# Designing a minibinder against a bacterial acyl dehydratase

Target, a bacterial acyl dehydratase: MSTRPAPVVRTITQAQIDAYAEASGDHNPIHVDPAFAAATPFAGTIAHGMLVLALIGEMMFRAFGERWLASGKLKVRFKAPTRPGDTVTASAELLKRDGGVTEYAVQCANAASEVVIDGRATVTDA

Starting minibinder: MTIRERAAELYQELRRANGGKPLSRFSGLPGEEVEIDQSLAEKLKAQRGFSASAIATLEFFLAEYVLRALERR

Predicted starting complex, target first:
């Protein structure tokens, strides 16, 4: 079985951010109000953290399918905001296999190679 | 309906019961941490009360659903 999940690449758009705000109910103006967000240190709207994290979920689900759903765990930290127009790559690097558990270093990075999320993912054997 | 779709729908159901407000908020700012346990989705049908990790996991499924839905357009 392959131990290297294929990267997932996605450009994050304001339309996606707005749709996530509607679905989640999180309308914090830093995500959805351009005038408000322009006055913040970020100088514009930023994506909800969970929306960006979903790229890691898609990567792991593509690699492991039902095993990811049955056993997958993530522990991650947000490192930098993601802005509309950013192209984000989720990737994984094998750290170890031990006792039926496979552990990956996972990250999301933007096109400038800035890490926006990093952490660990685990999947167990059947 | 798949487990992923059911988990996303459960989040929406809980949010509706919470006055439409989000159950958790992750702004994506430096220093925020989150833990996800995919296996909680199967267990949540029978649970009363939800841990922060369980709620974050349900929101995670919702986020994946939204991205997939927009990909089709």
């Amino acid at each position: 079985m392959s131990t290297r999940p294929a990267p997932v690449v996605r450009t994050i758009t304001q339309a996606q951010i707005d749709a996530y705000a509607e679905a989640s109910g999180d309308h914090n103006p830093i995500h959805v109000d351009p005038a408000f967000a322009a006055a913040t240190p970020f100088a514009g709207t930023i994506a909800h953290g969970m929306l960006v994290l979903a790229l890691i979920g898609e990567m792991m689900f593509r690699a492991f399918g039902e095993r990811w759903l049955a056993s997958g765990k993530l522990k991650v930290r947000f490192k930098a905001p993601t802005r509309p127009g950013d192209t984000v790559t989720a990737s994984a690097e094998l750290l170890k296999r031990d006792g039926g558990v496979t552990e990956y270093a996972v990250q999301c990075a933007n096109a400038a190679s800035e890490v926006v999320i990093d952490g660990r993912a685990t999947v167990t054997d059947a | 309906m798949t487990i992923r779709e059911r988990a996303a729908e459960l989040y929406q159901e809980l949010r509706r019961a919470n006055g439409g407000k989000p159950l958790s908020r992750f702004s994506g700012l430096p220093g925020e941490e989150v833990e996800i346990d995919q296996s909680l989705a199967e267990k949540l049908k029978a649970q009363r009360g939800f841990s922060a990790s369980a709620i974050a996991t349900l929101e995670f499924f919702l986020a994946e659903y939204v991205l997939r839905a927009l990909e089709r357009r």

All structures and binding effects described here were computed, not measured.

## The binder's strand and third helix

When Glu32 to Ile and Ala56 to Ile were introduced into the starting binder, the first parent, predicted binding was greatly weakened. In the binder's strand, Ile32 kept the backbone hydrogen bond to target Phe78 but no longer rested against that residue as Glu32 had. In the third helix, Ile56 only grazed target Met50, just like the alanine. The extra hydrophobic bulk apparently found nothing to fill, though the loss could not be assigned to either replacement alone.

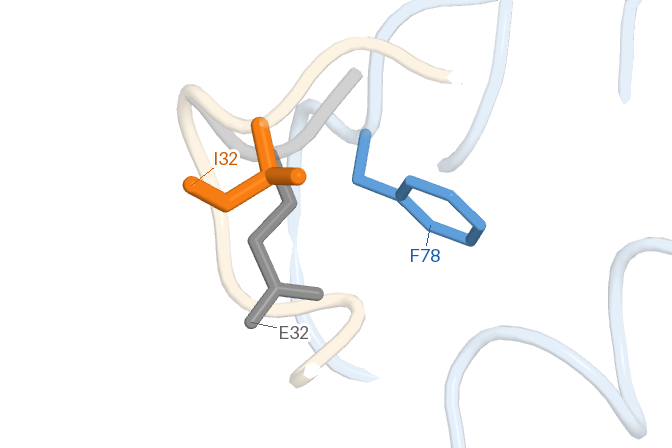
Glu32 to Ile beside target Phe78, with the old side chain in gray, the new one in orange and the target in blue. Only one of the repeated predictions is pictured each time, with dashes for its possible hydrogen bonds; some don't hold up in repeat predictions, and the text doesn't count them.

With Leu67 to Ala and Leu70 to Arg in place, modelled binding fell. Binder Leu67 had lain against target Leu51 and Ala54, whereas alanine reached neither and only brushed target Arg10. Arg70 kept the leucine's contact with target Gln16 but lost Ala19. Stripping nonpolar contact from this end of the helix was the likely cost, and the parent stayed unchanged.

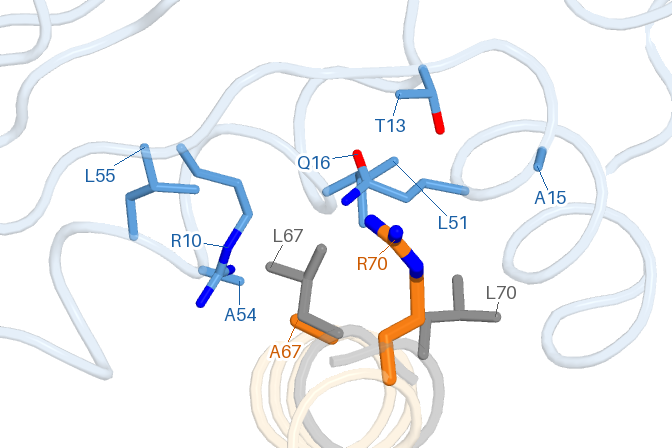
Leu67 to Ala and Leu70 to Arg, with target residues including Arg10, Gln16, Leu51 and Ala54.

In silico, Phe60 to Leu raised the expected affinity, and this design became the parent. The binder's phenylalanine had touched target Met50, Leu53, Ala54, Gly57 and Leu74. Leucine kept Met50, Leu53 and Ala54 and gave up the rest, so the gain did not come from additional contacts. A smaller aliphatic side chain may simply have fitted this nonpolar patch more comfortably than a rigid ring.

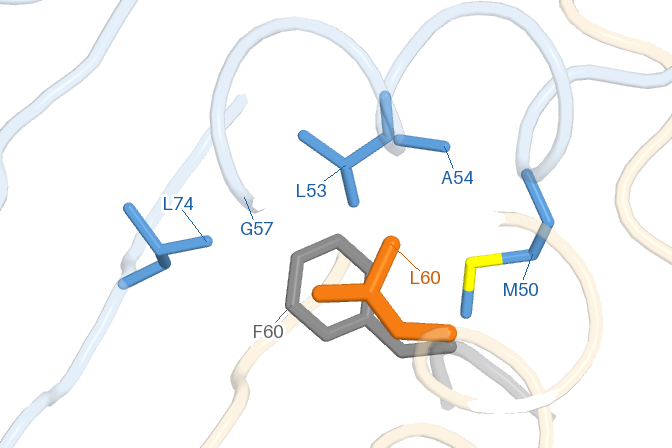
Phe60 to Leu among target Met50, Leu53, Ala54, Gly57 and Leu74.

## The loop, the second helix and the nonpolar core

With Arg25 to Ser and Glu71 to Asp introduced, predicted affinity rose, and both were carried forward. In the binder's loop, Arg25 had formed a salt bridge with target Asp26, which serine scarcely reached in this model. Near the end of the third helix, Asp71 preserved the salt bridge to target Arg10. The contacts did not explain the gain, although shorter side chains generally have less flexibility to lose on binding.

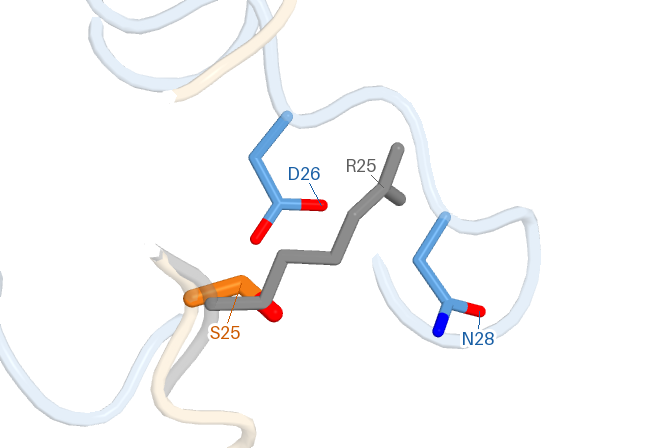
Arg25 to Ser near target Asp26 and Asn28.

When Gln38 to Phe and Glu64 to Lys went into that parent, computed binding was much weaker, and neither was kept. At the start of the binder's second helix, Phe38 retained the contacts with target Trp68, Leu69 and Gly72 and added Leu74. Lys64 left target Ala54 and Gly57 for a salt bridge with Glu58, while binder Ala63 lost target Met50. Either replacement could have disturbed the seating of the helices, which would explain why attractive new contacts did not pay off.

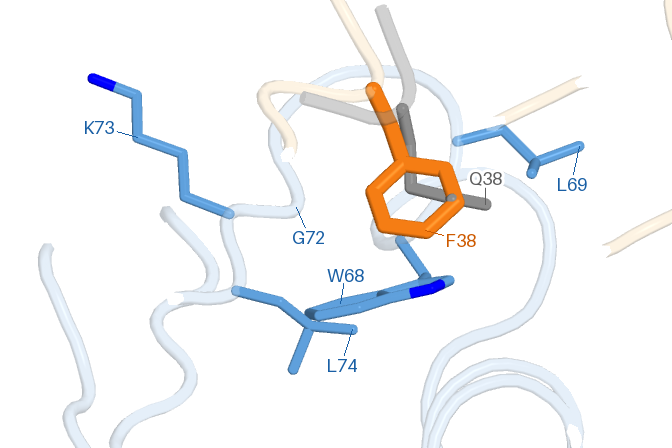
Gln38 to Phe with target Trp68, Leu69, Gly72, Lys73 and Leu74.

With Leu60 to Tyr in place, predicted binding fell sharply, so leucine stayed. Tyrosine reached target Gly57 and Leu74 and hydrogen-bonded to Trp68, but lost Met50. The backbone hydrogen bond between binder Phe26 and target Gly49 also disappeared. Leucine had now outperformed both aromatic residues, suggesting that a ring was too bulky here, and burying a hydroxyl may have added to the cost.

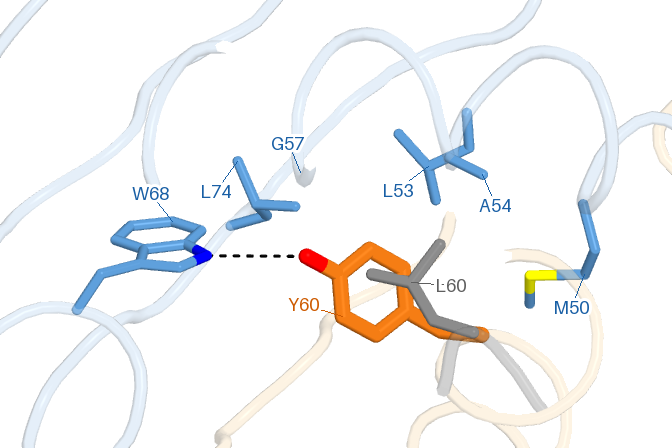
Leu60 to Tyr among target Met50, Leu53, Ala54, Gly57, Trp68 and Leu74.

In silico, Gln38 to Ala together with Glu59 to Asp raised the expected affinity, giving a new parent. Ala38 still sat against target Trp68, Leu69 and Gly72 and kept the backbone hydrogen bond to Gly72, so the glutamine side chain appeared dispensable. Asp59 likewise kept the hydrogen bond to target Tyr20 and the contact with Met50.

The differences lay elsewhere. Binder Ile3 took over from Arg4 against target Leu69, binder Tyr11 gained a hydrogen bond to the backbone of target Ser24, and binder Leu62 lost target Tyr20. Shorter side chains may have let the binder settle better, but neither replacement was tested alone.

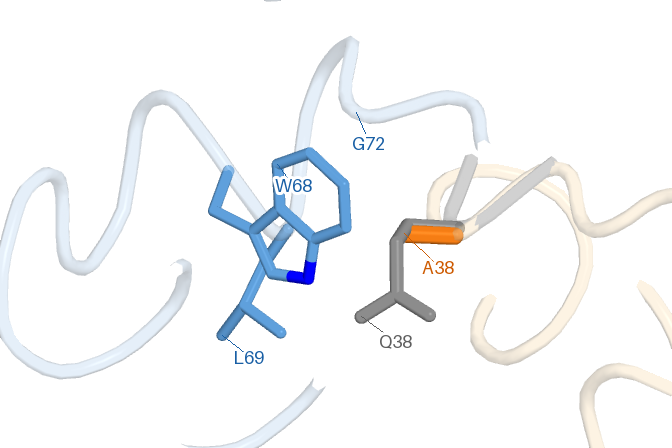
Gln38 to Ala beside target Trp68, Leu69 and Gly72.

## Along the strand and loop, and into the third helix

With Glu35 to Leu introduced, modelled affinity held steady, and the parent was retained. Leucine still lay alongside target Lys75 but could not form the glutamate's salt bridge. That ion pair seemed to add little, as is common when water competes for the charges.

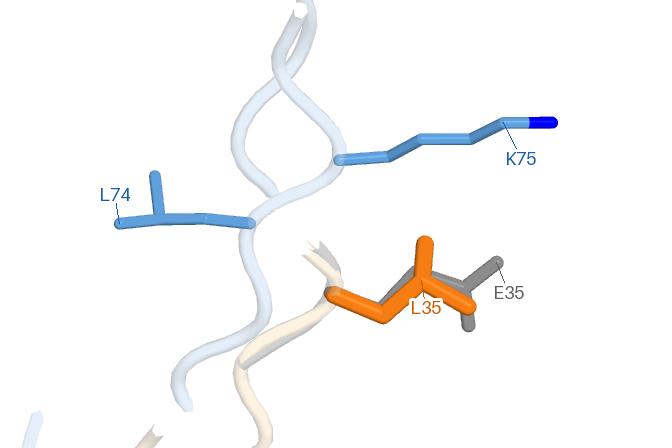
Glu35 to Leu next to target Leu74 and Lys75.

When Leu29 to Val was made in the parent, predicted binding was essentially unchanged. The binder's loop leucine had touched target Phe42 and Ile46, while the shorter valine reached only Phe42. The Ile46 contact therefore looked expendable, but valine brought no advantage and was not kept.

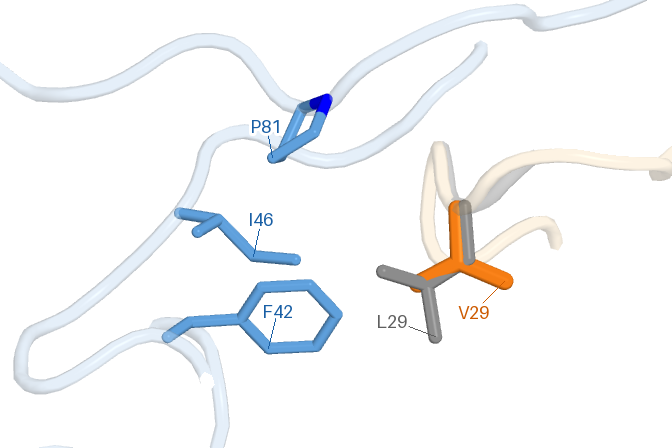
Leu29 to Val with target Phe42, Ile46 and Pro81.

With Glu35 to Asp and Ala63 to Glu in place, computed binding dropped steeply, and the design was set aside. Asp35 preserved the salt bridge to target Lys75. Binder Ala63 had nestled against target Tyr20 and Met50, whereas glutamate kept Tyr20 and exchanged Met50 for Leu51. Since position 35 had tolerated leucine, the likelier cause was a larger, charged side chain in the mostly nonpolar site around position 63, although the pair did not isolate it.

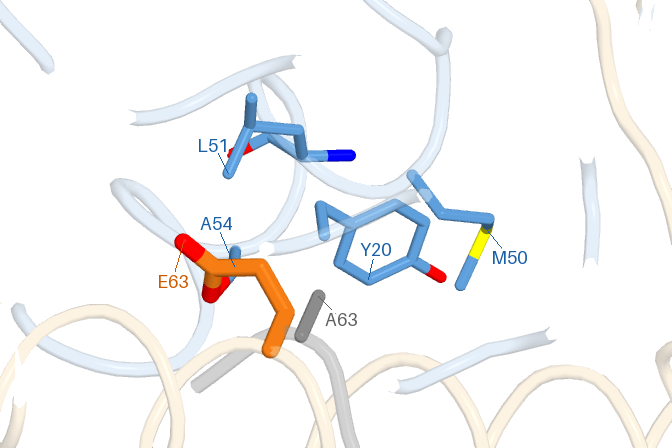
Ala63 to Glu among target Tyr20, Met50, Leu51 and Ala54.

## Around the rim

In silico, Arg68 to His made no real difference to affinity and was not carried forward. The binder's arginine had no consistent contact with the target, and histidine only skimmed target Arg10 and Glu58, probably too lightly to matter.

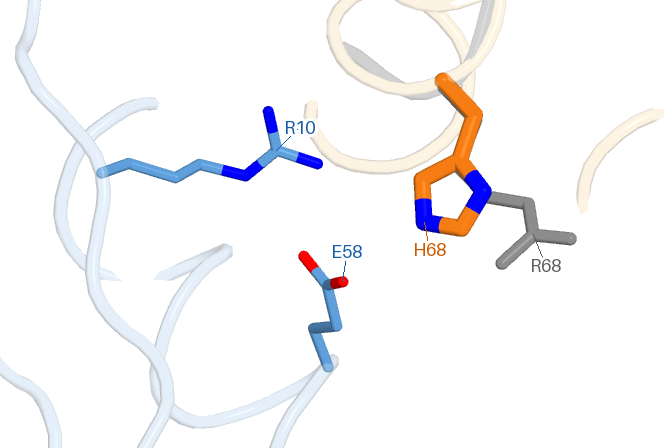
Arg68 to His near target Arg10 and Glu58.

With Pro22 to Ser and Glu35 to Trp introduced, predicted affinity stayed about level, and the parent stood. Serine met target Gly25 and Asp26 as the loop proline had. Tryptophan remained against target Lys75 without the salt bridge, echoing the leucine result. Unless the two effects cancelled, both binder positions were tolerant of these changes.

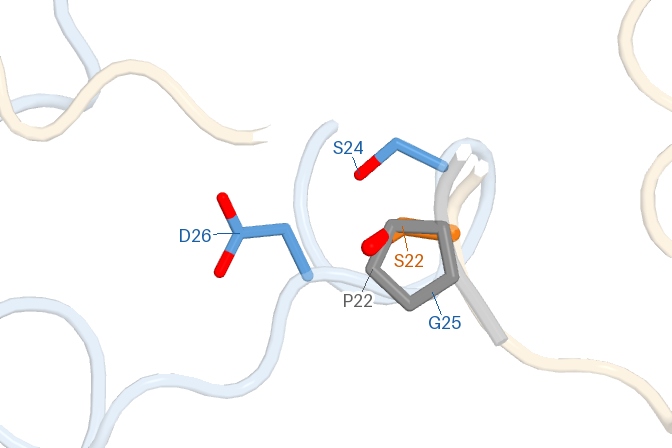
Pro22 to Ser beside target Ser24, Gly25 and Asp26.

When Gln12 to Gly was introduced into the parent's first helix, modelled binding was left much as it was. Glycine lost the glutamine's hydrogen bond to the backbone of target Ala23, and binder Arg15 lost its bond to the backbone of target Ser24. These bonds may have been worth little more than the bonds to water they displaced. The parent kept Gln12.

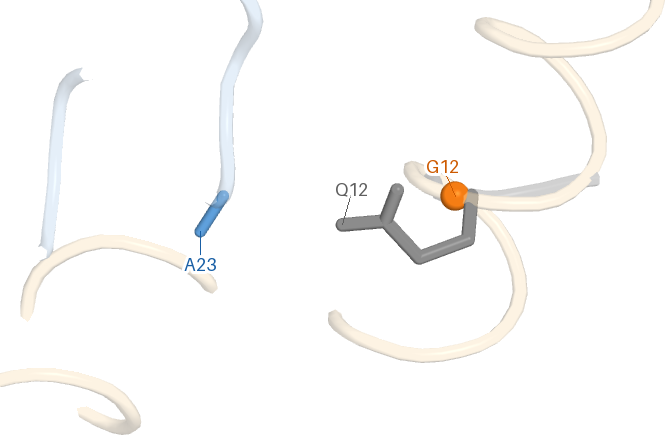
Gln12 to Gly next to target Ala23.

With Arg68 to Tyr in place, predicted binding stayed level. Tyrosine leaned against target Glu58, where arginine had made no lasting contact. As with histidine, reaching toward the target from this position seemed to earn nothing, and Arg68 remained.

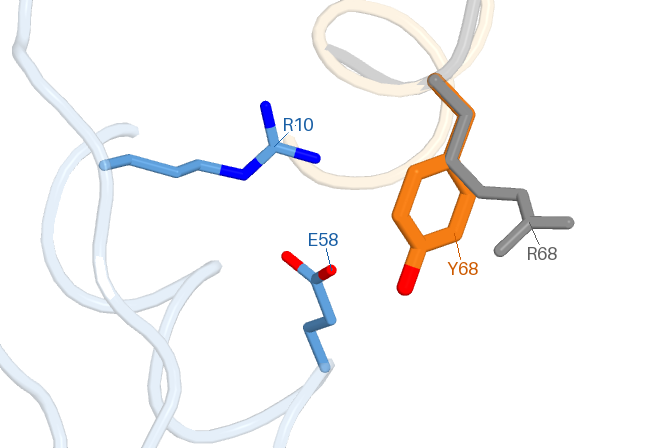
Arg68 to Tyr near target Arg10 and Glu58.

## The face of the third helix and the strand's charges

In silico, Ala56 to Phe with Ala63 to Tyr lowered the expected affinity severely, and neither was adopted. Phe56 engaged target Met50, Leu53 and Leu74, where alanine had hardly reached Met50. Tyr63 abandoned target Tyr20 and Met50 for Leu51 and Ala54, and binder Glu64 lost its contact with target Ala54. The rings may have crowded a closely fitting helix face. That agreed with the earlier designs enlarging either alanine, although each of those also carried a second replacement.

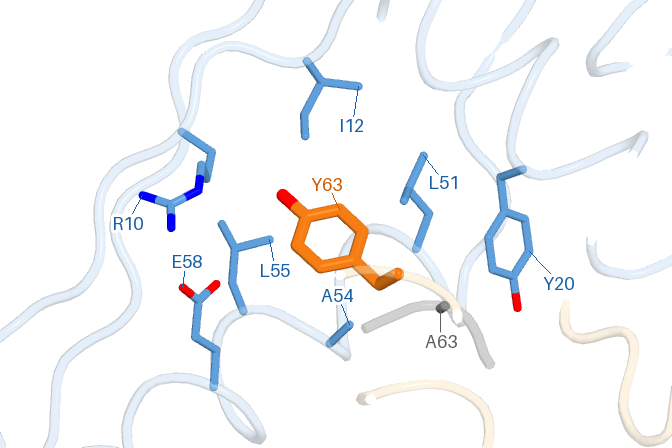
Ala63 to Tyr with target residues including Tyr20, Leu51, Ala54 and Leu55.

With Glu33 to Gln and Leu70 to Arg introduced, computed affinity fell, leaving the parent in place. Gln33 stayed against target Arg77 but lost the salt bridge, and Arg70 again kept target Gln16 while losing Ala19. Both designs containing Arg70 had fared worse, which pointed to a preference for leucine, though the lost ion pair could also have contributed.

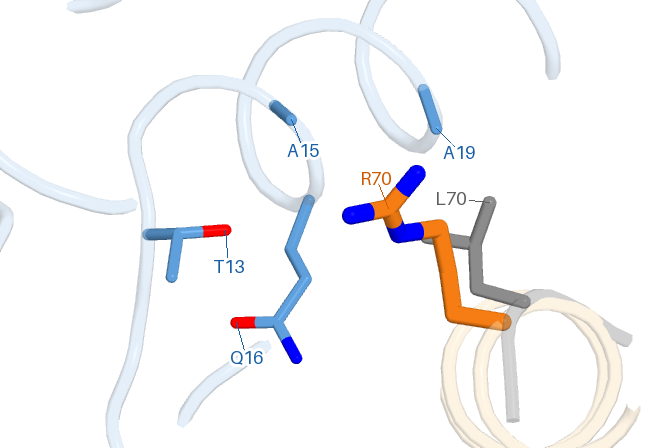
Leu70 to Arg near target Thr13, Ala15, Gln16 and Ala19.

## The whole interface

The best design carried Arg25 to Ser, Gln38 to Ala, Glu59 to Asp, Phe60 to Leu and Glu71 to Asp. It was predicted to bind far better than the starting binder, with a confidently modelled interface in which Ser25 hydrogen-bonded to target Asp26.

Its sequence: MTIRERAAELYQELRRANGGKPLSSFSGLPGEEVEIDASLAEKLKAQRGFSASAIATLDLFLAEYVLRALDRR

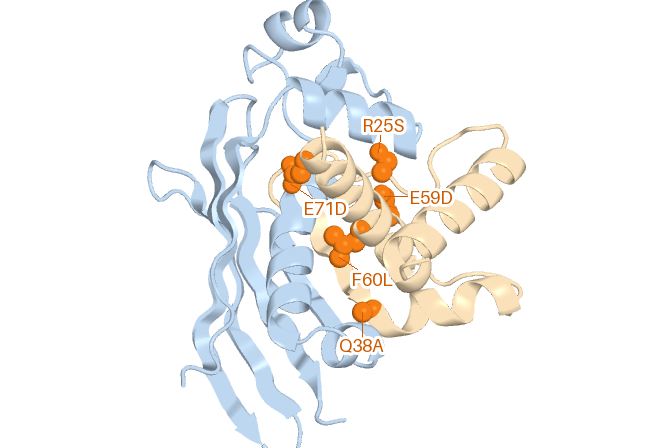
The final complex, with the target in pale blue, the binder in pale orange and the side chains that differ from the start as orange spheres.

The predictions favored a binder whose strand paired with target Leu74, Val76 and Phe78 through the backbones of Gly31, Glu32, Val34 and Ile36, and whose third helix fitted closely over target Tyr20 and the nonpolar patch around Met50. On that helix they favored leucine at 60 and, less certainly because the replacements came in pairs, alanine at 56 and 63 and leucine at 67 and 70. Short side chains sufficed at Ser25 and Ala38, at Asp59 facing target Tyr20, and at Asp71 facing target Arg10. Keeping Glu33 opposite target Arg77 looked prudent, while binder positions 12, 22, 29, 35 and 68 tolerated what was tried.

The predictions argued against an aromatic ring at binder position 60, and probably against bulk at 56, bulk or charge at 63, arginine at 70, and Phe38 combined with Lys64. Overall, they rewarded compact side chains that preserved the core contacts more than large ones that reached for new partners.